# Fitting a helical minibinder to a polyketide cyclase

The site posed a problem of mixed chemistry: a helical surface rich in leucine and phenylalanine, interrupted by threonine and glutamine, lay beside tryptophan, histidine and arginine. A binder had to cover the nonpolar surface while accommodating those polar groups. The target was a Boseongicola protein of the polyketide cyclase / dehydrase and lipid transport family.

Target sequence: MKLASQKIVEAPIADVYAAIMDFRSFEDMLAERGTRIERRGATQPPEPGAQWAASFKWHDRAYDVEAELVSVDPGCGYAIDSHGNGITCMAVVDLQEASVSETKLFISFEFGATTFASKLLLQTLRLTGHSLNRRLDQRVETFAAKLARRA

Starting binder: DDDEDRLARLYANFLIRLRRVIRNGGSRRAIRRAFRRFMRSIEDSDVELDDDDVDSILDALEFAFYLFGLDFDDFGDDFEEFRRVYRRRRRR

Structure prediction before any mutation:
């Protein structure tokens, strides 16, 4: 199952890159929303090999996720590999300069399943009539609007 | 597992049918009919289910019904029948 979103952000690419690399702000946002999250790496911004352990509940189900920053393309983006509860996910964030004041943001998530239970879960999420891609688009829109106001 | 892949496809086909039933009014009778069709599709496929497969399907059904806004408890007899029928069909 793949989710993808793209958006023109009204901000210079250096500002957008700084924002996507601000993992502490993302960690704080997740913690505020009830996720227990622990980073295993000291550098800021993190380097490849940085890891997170996260625990949360969603619709009364408990999830434990291990994530790793597997690559950074300086000034351009990164990839995070994660797994938990038989679900795998590769997240990719990419930037492309559109002008001195505009940046094209690409984000994608590719989900896989390693157990029968997780195969059923992915089918359930895909088929229940709520577009996860629409939710991703909305979050990307909010991120882009917030960043454009700061710039 | 090849049997698990077939079960996952049959499960997906059931959810597609259930989604259509809900869009058309979502009567309990229509939902039960869709569920009985799911059970027949498992029978027709000759797929073997172990206890873990049965538990995984019932757990996924509970979540799917929750996400569709259906009360899982309204269908408890149907899910207990599923549990009873398919736990008896263990591989030797």
């Amino acid at each position: 199952m793949k989710l993808a979103s793209q958006k023109i952000v009204e901000a210079p690419i250096a500002d957008v890159y700084a924002a996507i690399m601000d993992f502490r702000s993302f960690e704080d946002m997740l913690a505020e929303r009830g996720t227990r999250i622990e980073r295993r790496g000291a550098t800021q911004p993190p380097e490849p090999g940085a890891q997170w352990a996260a625990s949360f509940k969603w619709h009364d189900r408990a999830y434990d996720v291990e994530a790793e920053l597997v690559s950074v393309d300086p000034g351009c983006g990164y990839a995070i590999d994660s797994h938990g509860n038989g679900i795998t996910c590769m997240a990719v964030v990419d930037l492309q300069e559109a002008s001195v004041s505009e940046t094209k943001l690409f984000i994608s998530f590719e989900f896989g399943a390693t157990t029968f239970a997780s195969k059923l879960l992915l089918q359930t999420l895909r088929l229940t009539g709520h577009s996860l891609n629409r939710r991703l688009d909305q979050r990307v829109e909010t991120f882009a609007a917030k960043l454009a106001r700061r710039a | 597992d090849d049997d698990e892949d077939r079960l996952a496809r049959l499960y997906a086909n059931f959810l597609i049918r259930l989604r259509r039933v809900i869009r058309n009014g979502g009567s309990r009778r229509a939902i039960r009919r869709a569920f009985r069709r799911f059970m027949r599709s498992i029978e027709d496929s000759d797929v073997e289910l172990d206890d873990d497969d049965v538990d995984s399907i019932l757990d996924a059904l509970e979540f799917a019904f929750y996400l569709f806004g259906l009360d899982f408890d309204d269908f408890g007899d149907d899910f207990e029948e599923f549990r009873r029928v398919y736990r008896r069909r263990r591989r030797r």

All structures and outcomes here were predicted by computer, not measured.

The 92-residue binder used helices 1 and 3 to meet the target's helical stretch from F116 to T128, with helix 3 also reaching the target's W58, H59 and R61. Each round modified the working design, the best so far, and was compared with it. Swaps always refer to the binder, and residues numbered above 100 are always the target's.

## Round 1: L18A+R19Y+L67Y

In helix 1, L18 had no steady contact and R19 hydrogen-bonded to the L127 backbone. In helix 3, L67 lay against the target's H59 and T128. The variant ranked worse. Neither A18 nor Y19 engaged the target, and Y67 kept only T128, so lost anchoring may explain the result.

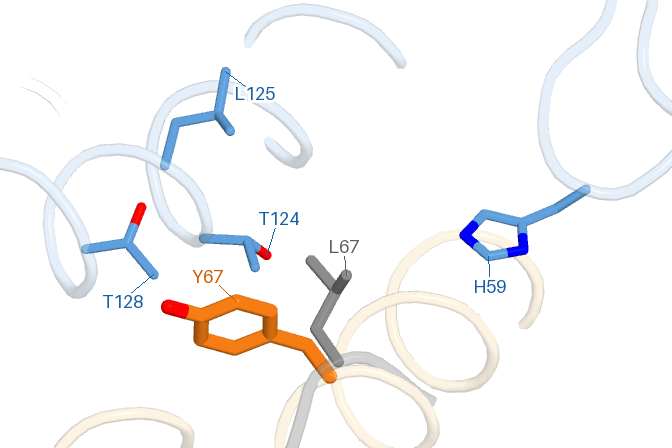
L67Y near target H59, T124, L125 and T128, with the old side chain gray, the new one orange and the target blue. These views use one predicted model apiece and draw its polar contacts as dashes; some don't hold up in repeat predictions, and the text doesn't count them.

## Round 2: A8V+D53M+Y66S+L67Y

A8 only grazed the target helix, D53 rested on F116, Y66 packed and hydrogen-bonded against the target's H59, and L67 touched that histidine and T128. The modelled interaction got stronger, and all four swaps entered the working design.

V8 now packed against F116, K119 and Q123, while M53 stayed on F116. S66 kept the hydrogen bond, and Y67 spread across the target's W58, H59, T124, L125 and T128, hydrogen-bonding to the last. Since L67Y also featured in round 1, its value may depend on context, perhaps on the room freed at position 66.

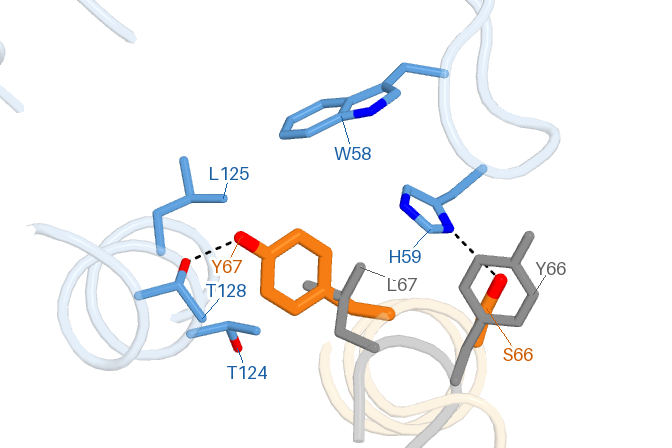
L67Y and Y66S beside target W58, H59, T124, L125 and T128.

## Round 3: S56I+D59Q+F63S+F68H

S56 touched F116 and A117, D59 formed a salt bridge with the target's R61, and F68 lay on T124 and L127. F63 spanned the target's W58, H59, R61, L121, T124 and L125. This was a predicted loss. I56 kept the same partners, but the other three replacements hardly reached the target, suggesting that lost aromatic packing and charge pairing were responsible.

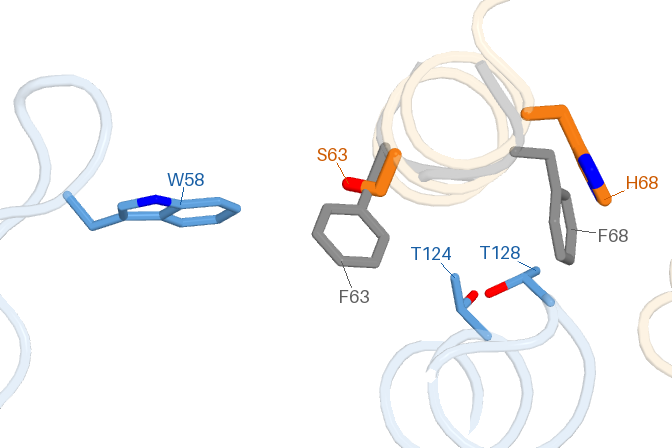
F63S and F68H near target W58, T124 and T128, with the old binder laid onto the new pose.

## Round 4: Y11S

Y11, in helix 1, packed against L120. Changed alone, it produced a large predicted loss. Serine scarcely reached L120, and hydrogen bonds from helix 3 to the target's H59 and R61 disappeared too. The ring probably helped seat the whole binder.

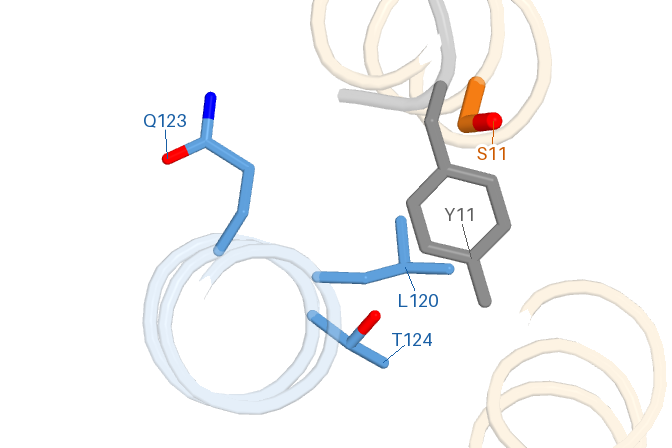
Y11S beside target L120, Q123 and T124.

## Round 5: Y11L+R19H+E62L

Y11 covered L120, R19 bonded to the L127 backbone, and E62 brushed the target's R61. The design ranked far worse. L11 still touched L120, whereas H19 and L62 found no steady partner. Hydrophobicity alone may be insufficient at position 11, though the accompanying swaps cloud that inference.

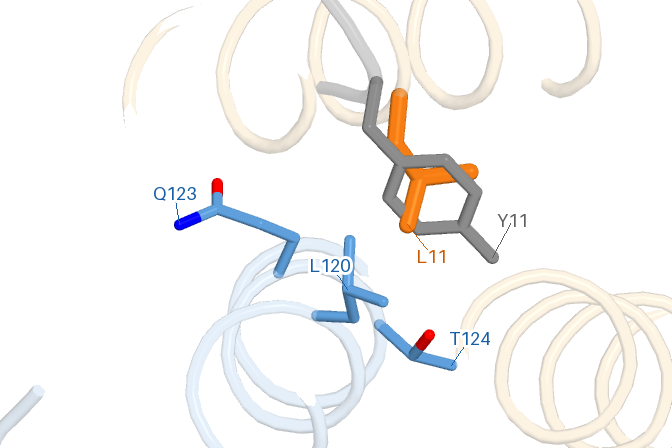
Y11L beside target L120, Q123 and T124.

## Round 6: I16P+E62K+F63N+A64V

I16, E62 and A64 made glancing contacts with the target's L127, R61 and T124, respectively, while F63 bridged both parts of the site. The combination underperformed in silico. V64 gained packing on T124, but N63 retained only the target's W58, and P16 and K62 made no steady contact. Losing the ring was a likely cost, and proline may have strained helix 1.

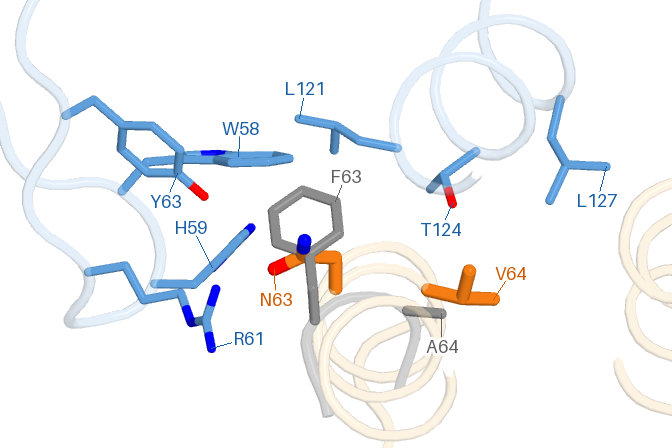
F63N and A64V among target W58, H59, R61, Y63, L121, T124 and L127.

## Round 7: M53D

M53 lay against F116, and this swap restored the starting aspartate. The ranking was essentially unchanged, and methionine stayed. D53 touched F116 too, so D53M probably contributed little in round 2.

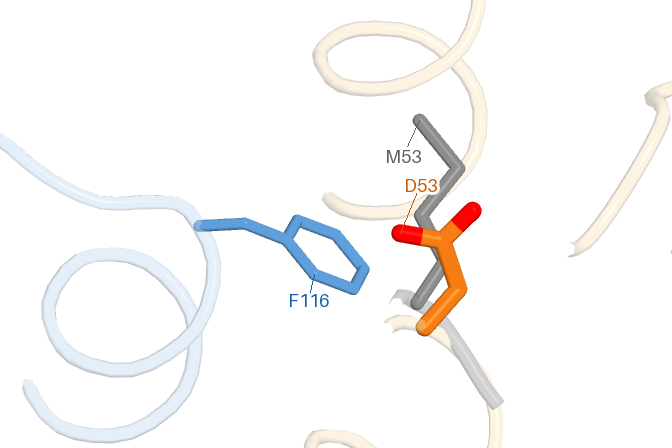
M53D beside target F116.

## Round 8: V8W+F63L+Y67T

V8 touched F116, K119 and Q123, while F63 and Y67 shared the patch around the target's W58 and L125. The modelled interaction weakened. W8 hydrogen-bonded to the K119 backbone but left F116. L63 lost L121 and L125, and T67 lost T124 and L125 despite still bonding to T128. The smaller side chains apparently could not reach the target's leucines.

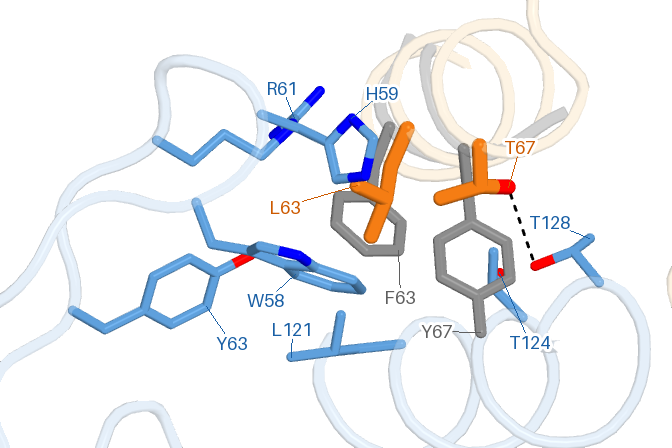
F63L and Y67T among target W58, H59, R61, Y63, L121, T124 and T128.

## Round 9: V8G+A60L+S66R+F68M

V8 sat against F116, K119 and Q123, A60 against L120, and F68 against T124 and L127; S66 hydrogen-bonded to the target's H59. These swaps ranked worse. L60 added L121, R66 instead formed a salt bridge with the target's D60, and M68 shifted to T128. G8 made little contact, and its lost packing and poor helix propensity may have outweighed the additions.

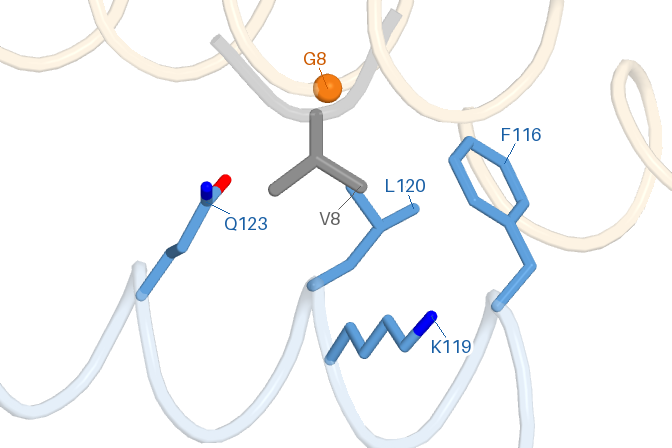
V8G near target F116, K119, L120 and Q123.

## Round 10: Y11E+L15N+R19F+F68W

Y11 touched L120, L15 covered Q123, T124 and L127, R19 bonded to the L127 backbone, and F68 met T124 and L127. A predicted loss followed. N15 traded packing for a hydrogen bond to T124, F19 only skimmed L127, and W68 lay on L127 and T128. E11 placed a charge against L120, plausibly a poor substitute for the ring.

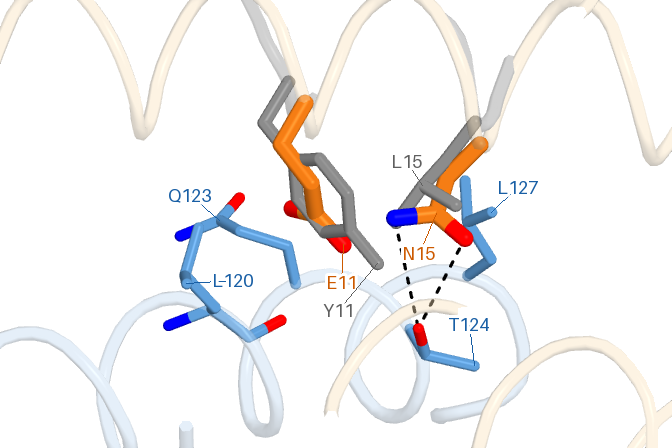
L15N and Y11E beside target L120, Q123, T124 and L127.

## Round 11: L15A+I22K+M39R

L15 lay across Q123, T124 and L127, while I22 and M39 (in helix 2) had no steady target contact. The variant outperformed the working design in silico and replaced it.

A15 hardly touched L127, but Y11 regained Q123 and a hydrogen bond to T124, both present at the start, and I16 returned to L127. Less bulk may have let these neighbors settle. K22 and R39 made no steady contact, although an indirect contribution could not be excluded.

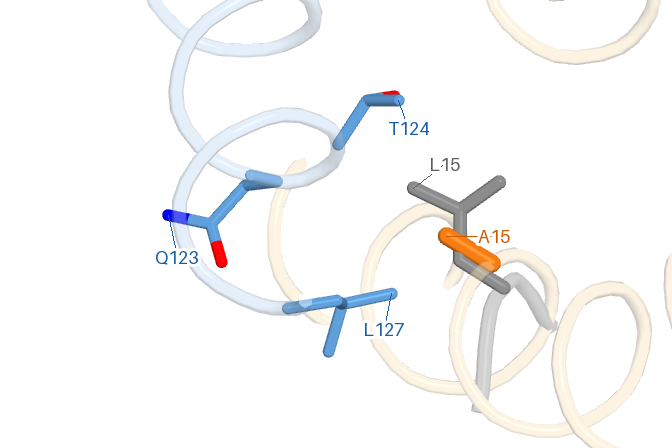
L15A near target Q123, T124 and L127.

## Round 12: E4L+L7Y+A15N

E4 and L7 both rested on F116, and A15 just reached L127. The design ranked worse. L4 and Y7 stayed on F116. N15 packed and hydrogen-bonded against T124 while Y11 lost its bond there and its Q123 contact, suggesting competition between the two.

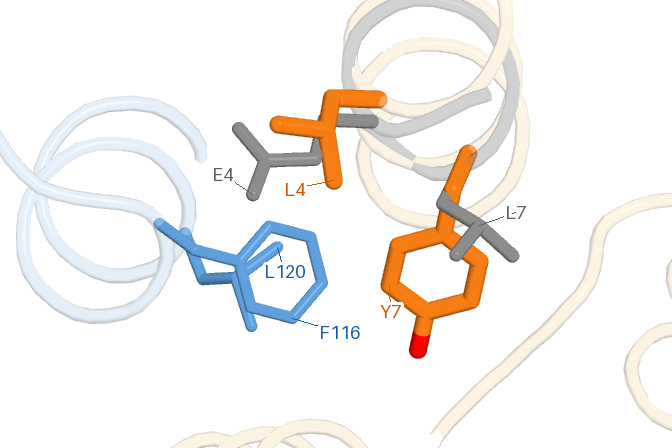
E4L and L7Y beside target F116 and L120.

## Round 13: V8E+I57V+Y67V+F72E

V8 and I57 both touched F116, Y67 stretched from the target's W58 to T128, and F72, in helix 4, had no steady contact. The modelled interaction became much weaker. E8 kept only K119, V57 moved to L120, and V67 kept only T128. Uncovering both ends of the site was the likely cause; E72 remained off the target but might have disturbed the fold.

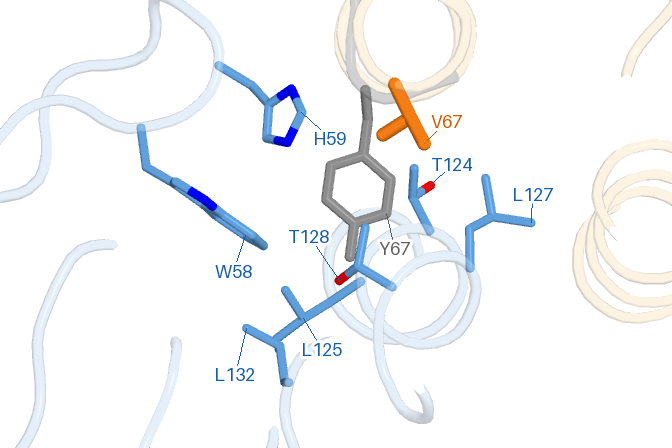
Y67V among target W58, H59, T124, L125, L127, T128 and L132.

## Round 14: E4D+A12F+A15L+S66G

E4 touched F116, A12 touched Q123, A15 grazed L127, and S66 bonded to the target's H59. This set underperformed in silico. D4 stayed on F116, F12 added R126 and L127, and L15 recovered its earlier packing. However, G66 lost the histidine and Y11 lost its bond to T124, the latter consistent with crowding along helix 1.

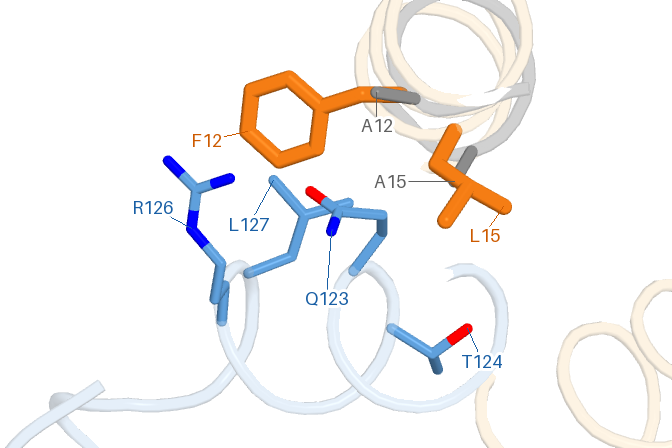
A12F and A15L beside target Q123, T124, R126 and L127.

## Round 15: L7F+A60Q+F63Y+F68N

L7 lay on F116, A60 on L120 and F68 on T124, with F63 between the target's W58 and its helix. The predicted loss was large. F7 added L120, and Q60 hydrogen-bonded to the target's R61 and T124, but Y63 lost the target's W58 and L125, and N68 disengaged. The new polar bonds apparently did not repay the lost aromatic packing.

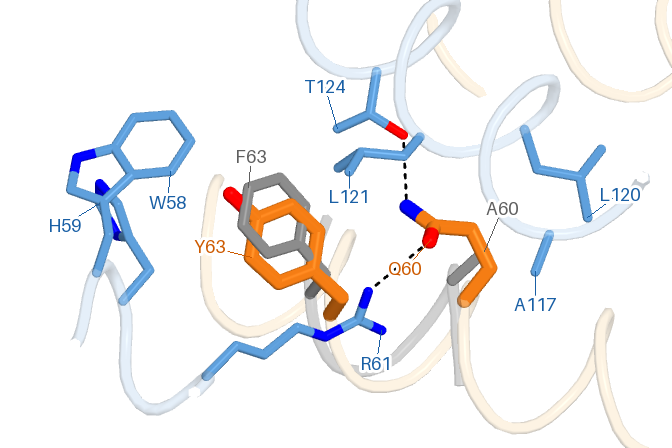
F63Y and A60Q among target W58, H59, R61, A117, L120, L121 and T124.

## Round 16: E4Q+E62D+F68A

E4 rested on F116, E62 brushed the target's R61, and F68 packed on T124. The variant ranked far worse. Q4 kept its contact and D62 formed a salt bridge with that arginine, but A68 no longer reached the target and Y67 slipped off T124. Removing F68 was the likeliest cause, though it was not tested alone.

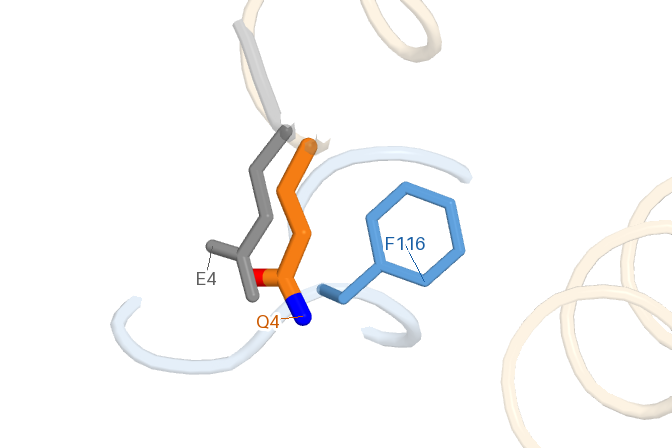
E4Q beside target F116.

## Round 17: R19Y

R19 now packed against L127. Its replacement gave a predicted gain and was kept. Y19 covered both L127 and T128, although Y67 lost T124, so the ring probably extended the packing at this end of the site. The same swap had found no partner in round 1, when different neighbors may have positioned it differently.

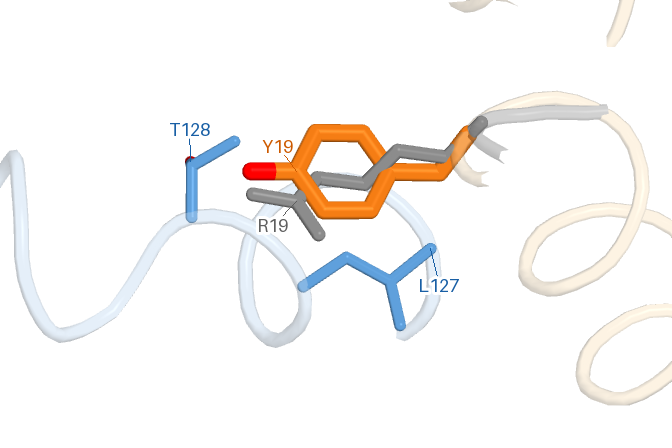
R19Y beside target L127 and T128.

## What the target wants from a binder

The best design carried A8V+L15A+R19Y+I22K+M39R+D53M+Y66S+L67Y. It ranked far better than the start, and its interface was predicted with confidence.

Final binder: DDDEDRLVRLYANFAIRLYRVKRNGGSRRAIRRAFRRFRRSIEDSDVELDDDMVDSILDALEFAFSYFGLDFDDFGDDFEEFRRVYRRRRRR

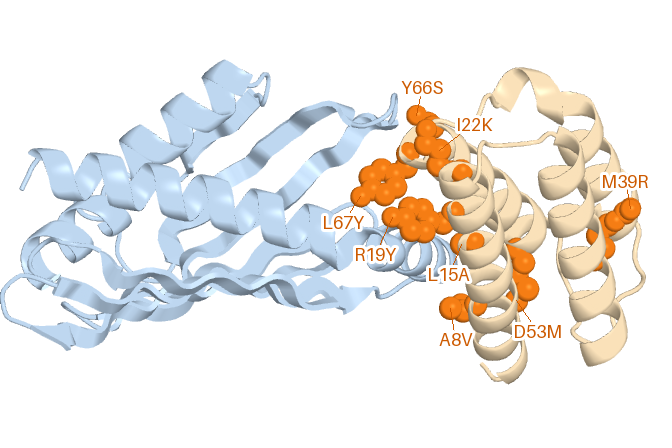
The final complex, with the target pale blue, the binder pale orange and side chains that differ from the start as orange spheres.

The predictions favored aromatic side chains along the target helix. The clearest evidence, from single swaps, supported binder Y11 over L120, with its hydroxyl near T124, and Y19 over L127 and T128. Combined swaps pointed to F63 and Y67 bridging the target's W58 and H59 to L125, with F68 on T124. Every variant replacing one of those three ranked worse.

Around these rings, the favored binder had compact residues: valine at 8 against F116, alanine at 15, and serine at 66 bonding to the target's H59. Its acidic D59 and E62 paired with the target's R61, while position 53 accepted methionine or aspartate. The predictions argued against shrinking the rings, crowding the binder's Y11, or trading broad packing for an extra hydrogen bond or salt bridge.